Editing a nanobody against a TnsA endonuclease C-terminal domain-containing protein

The target is a bacterial TnsA endonuclease C-terminal domain-containing protein, or possibly one domain of it: KKKLAEDWDKLKPKFRAAHRYAADKGWKFKIISETRLYDQYWENINFLKKFRRSHIDAVDQQLLLDTLQKLGQSTINQLPAHLFKDKTNVLKGIHQVWALVAKRMIACDLYCPLTAETVIWVNQNDAFVRNI

The starting nanobody, numbered sequentially along its chain, is: EVQLQASGGGLVQPGGSLRLSCAASGITLSDYYVSWYRQAPGKQREVVATIIPGGIAFYQDSVEGRFTISRDMAKNTVYLQMNSLKPEDTAVYFCNAFDFDDPDGDYWGQGTQVTVSS

Predicted starting complex, target first:
Amino acid sequence: KKKLAEDWDKLKPKFRAAHRYAADKGWKFKIISETRLYDQYWENINFLKKFRRSHIDAVDQQLLLDTLQKLGQSTINQLPAHLFKDKTNVLKGIHQVWALVAKRMIACDLYCPLTAETVIWVNQNDAFVRNI
Amino acid sequence: EVQLQASGGGLVQPGGSLRLSCAASGITLSDYYVSWYRQAPGKQREVVATIIPGGIAFYQDSVEGRFTISRDMAKNTVYLQMNSLKPEDTAVYFCNAFDFDDPDGDYWGQGTQVTVSS
Repeated sequence: KKKLAEDWDKLKPKFRAAHRYAADKGWKFKIISETRLYDQYWENINFLKKFRRSHIDAVDQQLLLDTLQKLGQSTINQLPAHLFKDKTNVLKGIHQVWALVAKRMIACDLYCPLTAETVIWVNQNDAFVRNI
Repeated sequence: EVQLQASGGGLVQPGGSLRLSCAASGITLSDYYVSWYRQAPGKQREVVATIIPGGIAFYQDSVEGRFTISRDMAKNTVYLQMNSLKPEDTAVYFCNAFDFDDPDGDYWGQGTQVTVSS
């Protein structure tokens, strides 16, 4: 009776009923974990929507991606701080890193809360990201 | 007309606390990068903390763990809770609301003085 491929908003009441039933059968933690992953994912997608069409300076983009590739991984806060000394430029860099995440050129775990400490890496092997 | 009103500064002893407030009219602060800047006499203005759309906060290294930026969307107000204050935190504090995708979206509040003195 799981319909995870269906519209999440339409499934929420069914999940709540299934959650109560599954708790009675000892399935509570699995259903709760799946529900929280979908809620967190959608919150993160909604946050990233603002950045999908943000302008990214071409020189900054190349610098951010090249540096992240050399490091292997970094965080939202640390990558721009690595590259820019002026605090206004660091904030611009943070904005552009979120835009690169929204454009899928930088990857992160979208099932975790997004924070300043979110770990990031260059998106190298994603079938839906072609402009790497 | 966009207005940002910063308040809450004052004189405190080292180790004390203050809460700064930045109330806005004419814009919705939750749509902006809202930052607290500070400027000490003879020094360059520096960003202290920023809260971005979606509520994620960023801090200067020297204040992380001591300062907390937050917002109240119902009051259209952003706060800076400053704990464990040190003399080097003495400065005029300014709030700023900025939209990186709108060249006209750069608004400043008036300064509020914070003085930390033994």

All structures and binding effects described here come from computation rather than measurement.

The first trial, p.Phe58Tyr/p.Phe100Tyr, is predicted to strengthen binding and becomes the current lead. In CDR2, Tyr58 keeps the ring's contacts with the target's Ile76, Ile94 and Ala116, gives up Asn77, and gains a hydrogen bond to Trp98, which the binder's Ile52 stops touching. In CDR3, Tyr100 still lies against the target's helical Leu91, Lys92 and His95, and adds a hydrogen bond to the Lys92 backbone. Tyrosine offers a polar tip without sacrificing aromatic packing, though this trial cannot divide the credit between the edits.

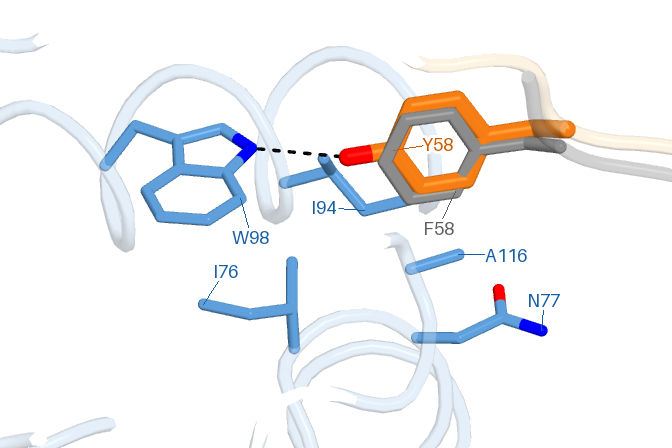
The p.Phe58Tyr edit, old side chain in gray and new in orange, with target Ile76, Asn77, Ile94, Trp98 and Ala116 in blue. Each close-up shows one of several predicted models, with close polar atoms joined by dashes; the discussion ignores those that don't recur across predictions.

With p.Ala57Pro, the modelled interaction gets stronger, and the edit is kept. Alanine and proline alike only graze the target's Ala116, so contacts do not explain the gain. Proline restricts the backbone and may steady CDR2 between its interface residues Ile56 and Tyr58.

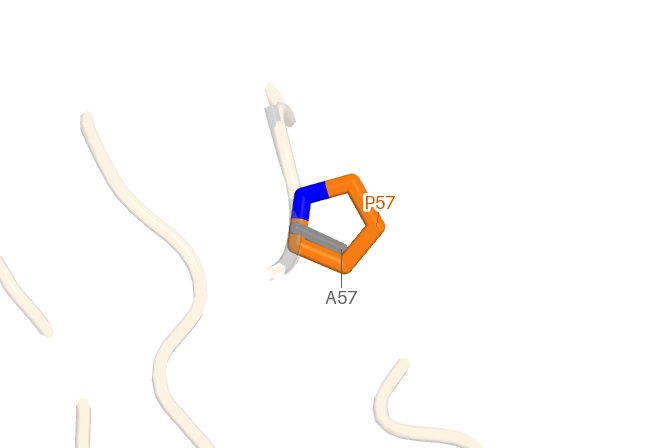
The p.Ala57Pro edit, with no target residue near enough to draw.

Next, p.Tyr58Phe underperforms in silico, so Tyr58 stays. Phenylalanine still meets the target's Ile76, Ile94 and Ala116 but cannot hydrogen-bond to Trp98. The binder's Ile52 regains Trp98, while its Tyr33 loses Leu91 and its Ile56 loses Ala116. Because this reversal stands alone, it supports a real contribution from the hydroxyl at 58, probably through the Trp98 bond.

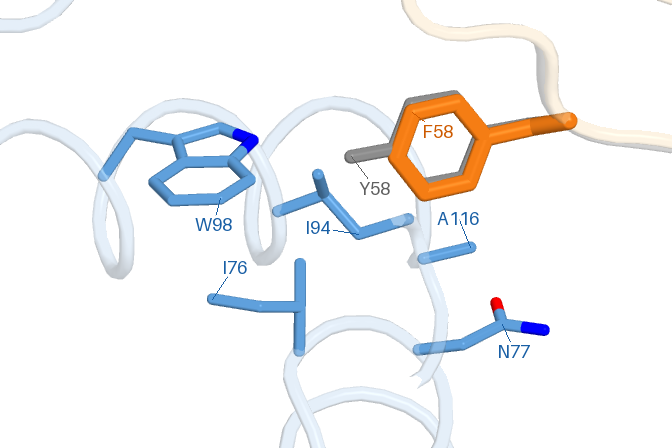
The p.Tyr58Phe edit beside target Ile76, Asn77, Ile94, Trp98 and Ala116.

The edit p.Tyr100Ser comes out far behind in the prediction and is dropped. Tyr100 rests on the target's Lys92 and His95 and bonds to the Lys92 backbone; with serine, the binder has no reliable placement at all. Serine also carries a hydroxyl, but presumably lacks the reach and surface to cover this helix.

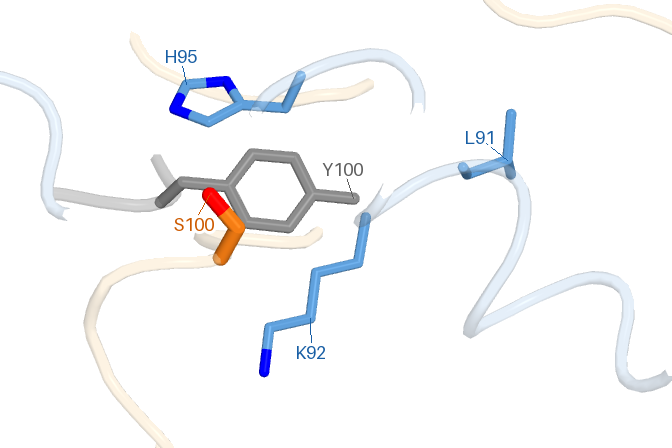
The p.Tyr100Ser edit with target Leu91, Lys92 and His95.

The pair p.Tyr58Arg/p.Tyr100Asn is predicted to weaken binding greatly, leaving the current lead unchanged. No trustworthy complex emerges, so there are no new contacts to read. Arginine brings a flexible, charged chain to the nonpolar patch around the target's Ile76 and Ile94, and asparagine is much shorter than the ring it replaces against Lys92 and His95. Either could be responsible.

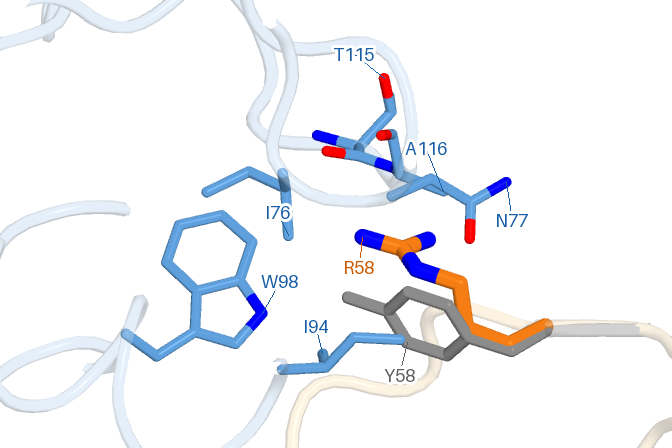
The p.Tyr58Arg edit, superposed on the earlier pose, with target Ile76, Asn77, Ile94, Trp98, Thr115 and Ala116.

In CDR1, p.Tyr33Phe outperforms the current lead in silico and replaces it. Tyr33 contacts the target's Phe51, Leu91 and His95 and hydrogen-bonds to His95; Phe33 keeps only the packing with Phe51 and His95. The binder's framework Val47 picks up Leu91, and its Glu64 comes close to the target's like-charged Glu117. These shifts do not clearly account for the gain. Perhaps a plain ring suits this spot because a partly buried hydroxyl costs more than its bond repays.

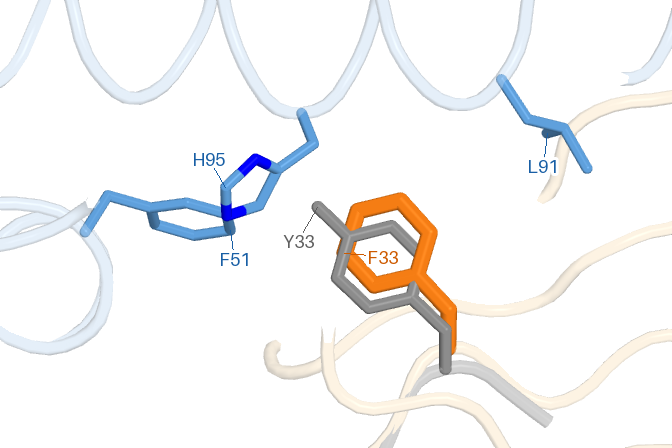
The p.Tyr33Phe edit with target Phe51, Leu91 and His95.

Also in CDR1, p.Leu29Phe is predicted to diminish binding and is not retained. Neither residue makes lasting contact with the target, so the interface offers no explanation. The larger ring may disturb the way the loop sits on the nanobody's own core.

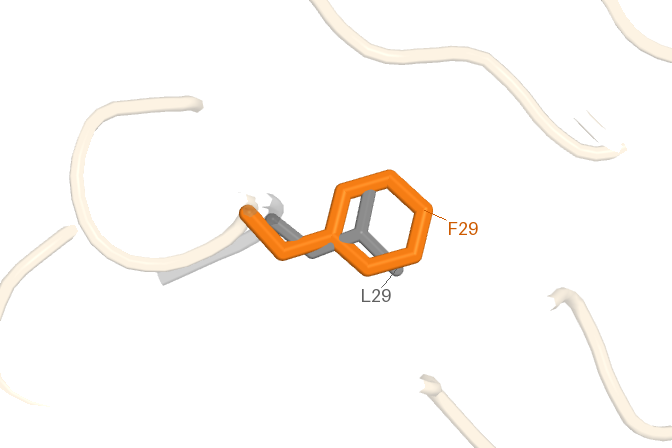
The p.Leu29Phe edit, with no target residue within drawing range.

With p.Asp101Gly in CDR3, the modelled interaction gets much weaker, and Asp101 remains. The aspartate nestles against a target loop, hydrogen-bonding to Ser54 and the backbone of His55, whereas the glycine variant finds no dependable binding position. Removing the carboxylate likely removes a polar anchor, and glycine may loosen CDR3 as well.

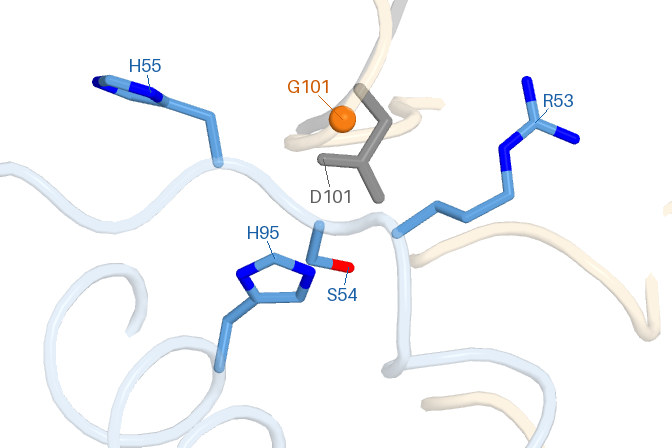
The p.Asp101Gly edit with target Arg53, Ser54, His55 and His95.

The following trial repeats p.Tyr100Ser, now alongside Phe33, and it underperforms badly in silico. Once more the tyrosine's grip on the target's Lys92 and His95 gives way to an uncertain placement. The need for a ring here seems to hold with either residue at 33, and Tyr100 is kept.

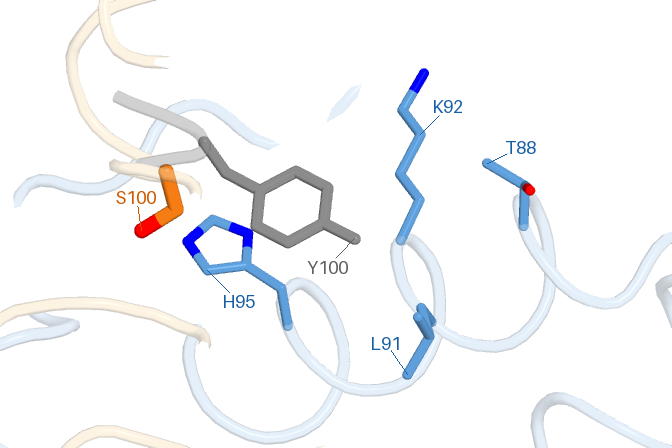
The p.Tyr100Ser edit, overlaid on the earlier pose, with target Thr88, Leu91, Lys92 and His95.

Together, p.Ile56Thr/p.Tyr100Gln come out far behind in the prediction and are discarded. In the current lead, Ile56 fits among the target's Phe47, Trp98, Leu114 and Thr115, a largely hydrophobic site for which threonine is probably too small and polar. Glutamine can form hydrogen bonds but lacks the broad face Tyr100 presents to Lys92 and His95. The variant cannot be placed with confidence, and the two effects cannot be separated.

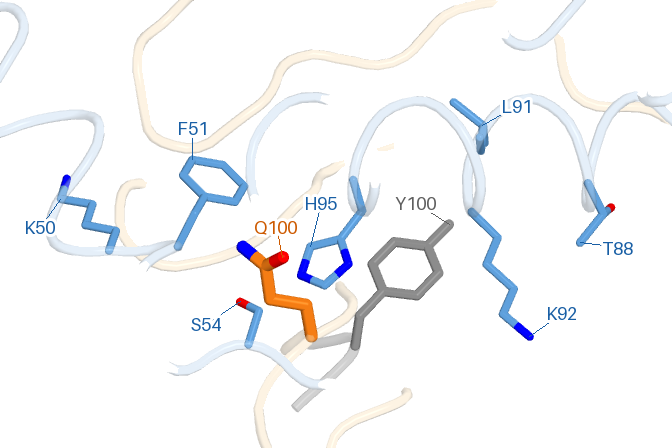
The p.Tyr100Gln edit, set on the earlier pose, with nearby target residues including Phe51, Leu91, Lys92 and His95.

For p.Phe33Ser/p.Ile56Thr, binding is predicted to weaken sharply, and the current lead stands. The nanobody adopts a different pose. Position 33 leaves the target's Phe51 and His95, with the serine instead touching Trp42 and hydrogen-bonding to Asn46. Thr56 abandons the site around Phe47 and Trp98 and merely brushes Asp39. Losing both hydrophobic side chains apparently unseats the binder, and a new hydrogen bond elsewhere does not compensate.

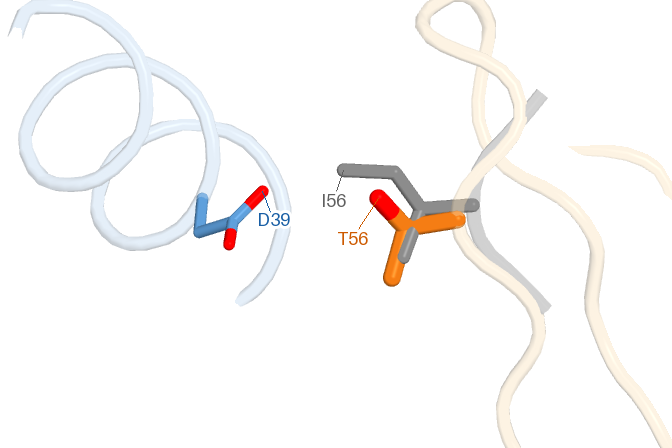
The p.Ile56Thr edit near target Asp39, with the old binder superposed on the new pose.

The combination p.Ser35Asp/p.Gly54Ile falls far behind in the prediction and is set aside. Ser35 in CDR1 only skims the target's Leu91, and Gly54 in CDR2 only skims Phe47 and Lys50; after the edits no convincing complex forms. Aspartate may put a charge beside the leucine, while isoleucine may crowd the target helix or strain a turn that suits glycine. Which matters more is unresolved.

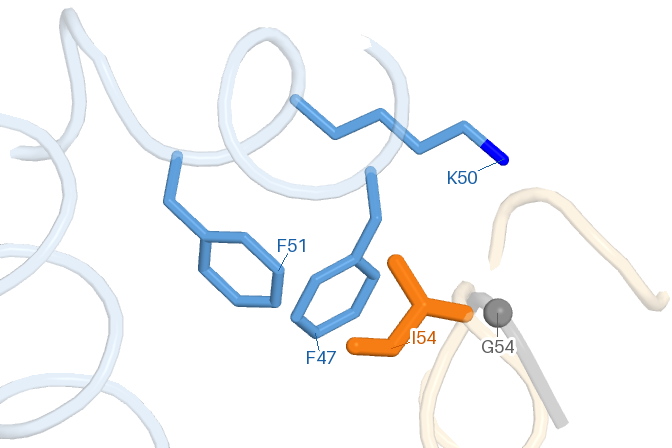
The p.Gly54Ile edit, placed on the earlier pose, with target Phe47, Lys50 and Phe51.

With p.Tyr58Trp/p.Asp101Tyr, the modelled interaction becomes far weaker, and neither edit is carried forward. Again the binder's position is uncertain. Tryptophan lacks the hydroxyl that bonds to the target's Trp98 and may be too wide beside Ile76 and Ile94. Tyrosine at 101 replaces the compact carboxylate that engages Ser54 and His55. Extra aromatic surface seems no substitute for fit, though neither edit can be blamed individually.

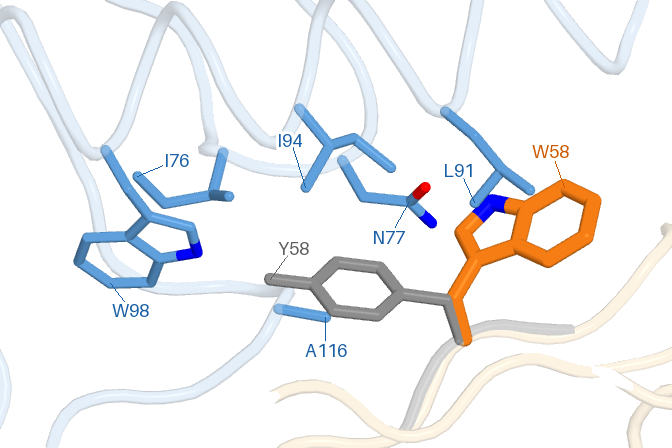
The p.Tyr58Trp edit, mapped onto the earlier pose, with target Ile76, Asn77, Leu91, Ile94, Trp98 and Ala116.

On its own, p.Tyr100Arg is predicted to diminish binding severely, so the tyrosine stays. Its contacts with the target's Lys92 and His95 give way to no well-defined pose. Arginine has ample length, but it is flexible and would bring positive charge near Lys92. Taken with the serine, asparagine and glutamine variants, this suggests that the helix prefers an aromatic ring.

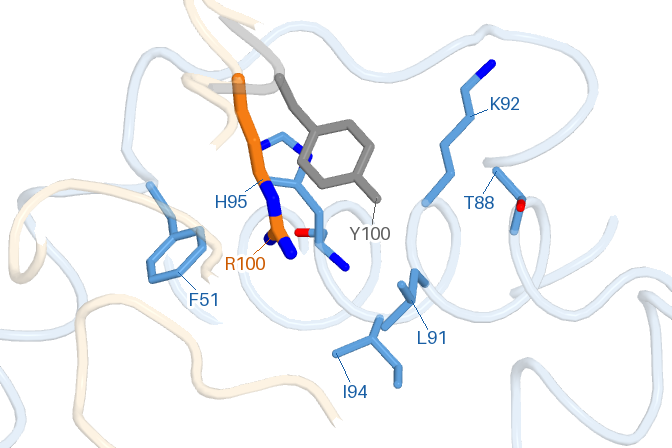
The p.Tyr100Arg edit, laid over the earlier pose, with target residues including Leu91, Lys92 and His95.

The CDR3 edit p.Phe98Ile is predicted to boost binding and becomes the current lead. Neither side chain at the binder's position 98 contacts the target consistently. Nearby, Tyr100 gains packing with the target's Leu91 and loses its hydrogen bond to the Lys92 backbone. The effect is probably indirect, through the shape of CDR3, and it suggests that the ring's packing matters more than that bond.

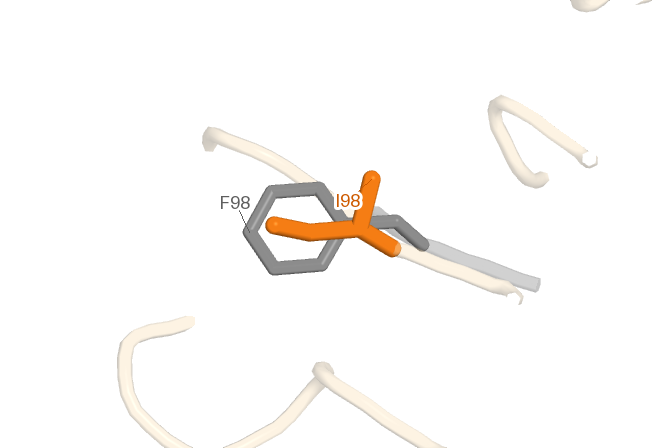
The p.Phe98Ile edit, with no target residue close enough to show.

The best design overall carries p.Tyr33Phe/p.Ala57Pro/p.Phe58Tyr/p.Phe98Ile/p.Phe100Tyr and comes out far ahead of the start in the prediction, with a confidently modelled interface. Its sequence is: EVQLQASGGGLVQPGGSLRLSCAASGITLSDYFVSWYRQAPGKQREVVATIIPGGIPYYQDSVEGRFTISRDMAKNTVYLQMNSLKPEDTAVYFCNAIDYDDPDGDYWGQGTQVTVSS

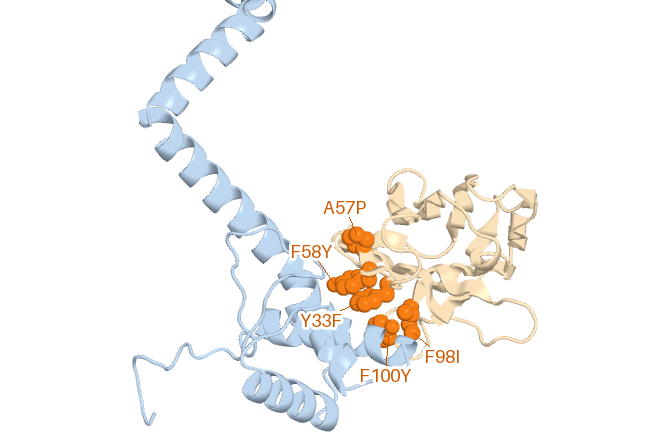
The final complex, with the target in pale blue, the binder in pale orange and side chains that differ from the start as orange spheres.

Against this target, the predictions favor nonpolar packing on its helices, supported by well-placed hydrogen bonds. The binder's position 100 wants an aromatic ring, here tyrosine, against Leu91, Lys92 and His95. Position 33 prefers phenylalanine to tyrosine against Phe51 and His95, while position 58 prefers tyrosine, which covers Ile76, Ile94 and Ala116 and bonds to Trp98. Asp101 supplies the polar anchor, in the final model bonding to the target's Ser54, His95 and the His55 backbone. Ile56 appears to need its hydrophobic bulk among Phe47, Trp98, Leu114 and Thr115, although it was only changed in pairs. The binder's Val47, Thr50 and Ile52 complete the surface, meeting Lys87, Leu91 and Phe47 respectively. Pro57 and Ile98 are favored too, perhaps for shaping their loops.

The predictions argue against small or positively charged residues at the binder's position 100, glycine at 101 and phenylalanine at 29. With less certainty, since the evidence comes from paired edits, they also discourage serine at 33, aspartate at 35, isoleucine at 54, threonine at 56, arginine or tryptophan at 58, asparagine or glutamine at 100, and tyrosine at 101.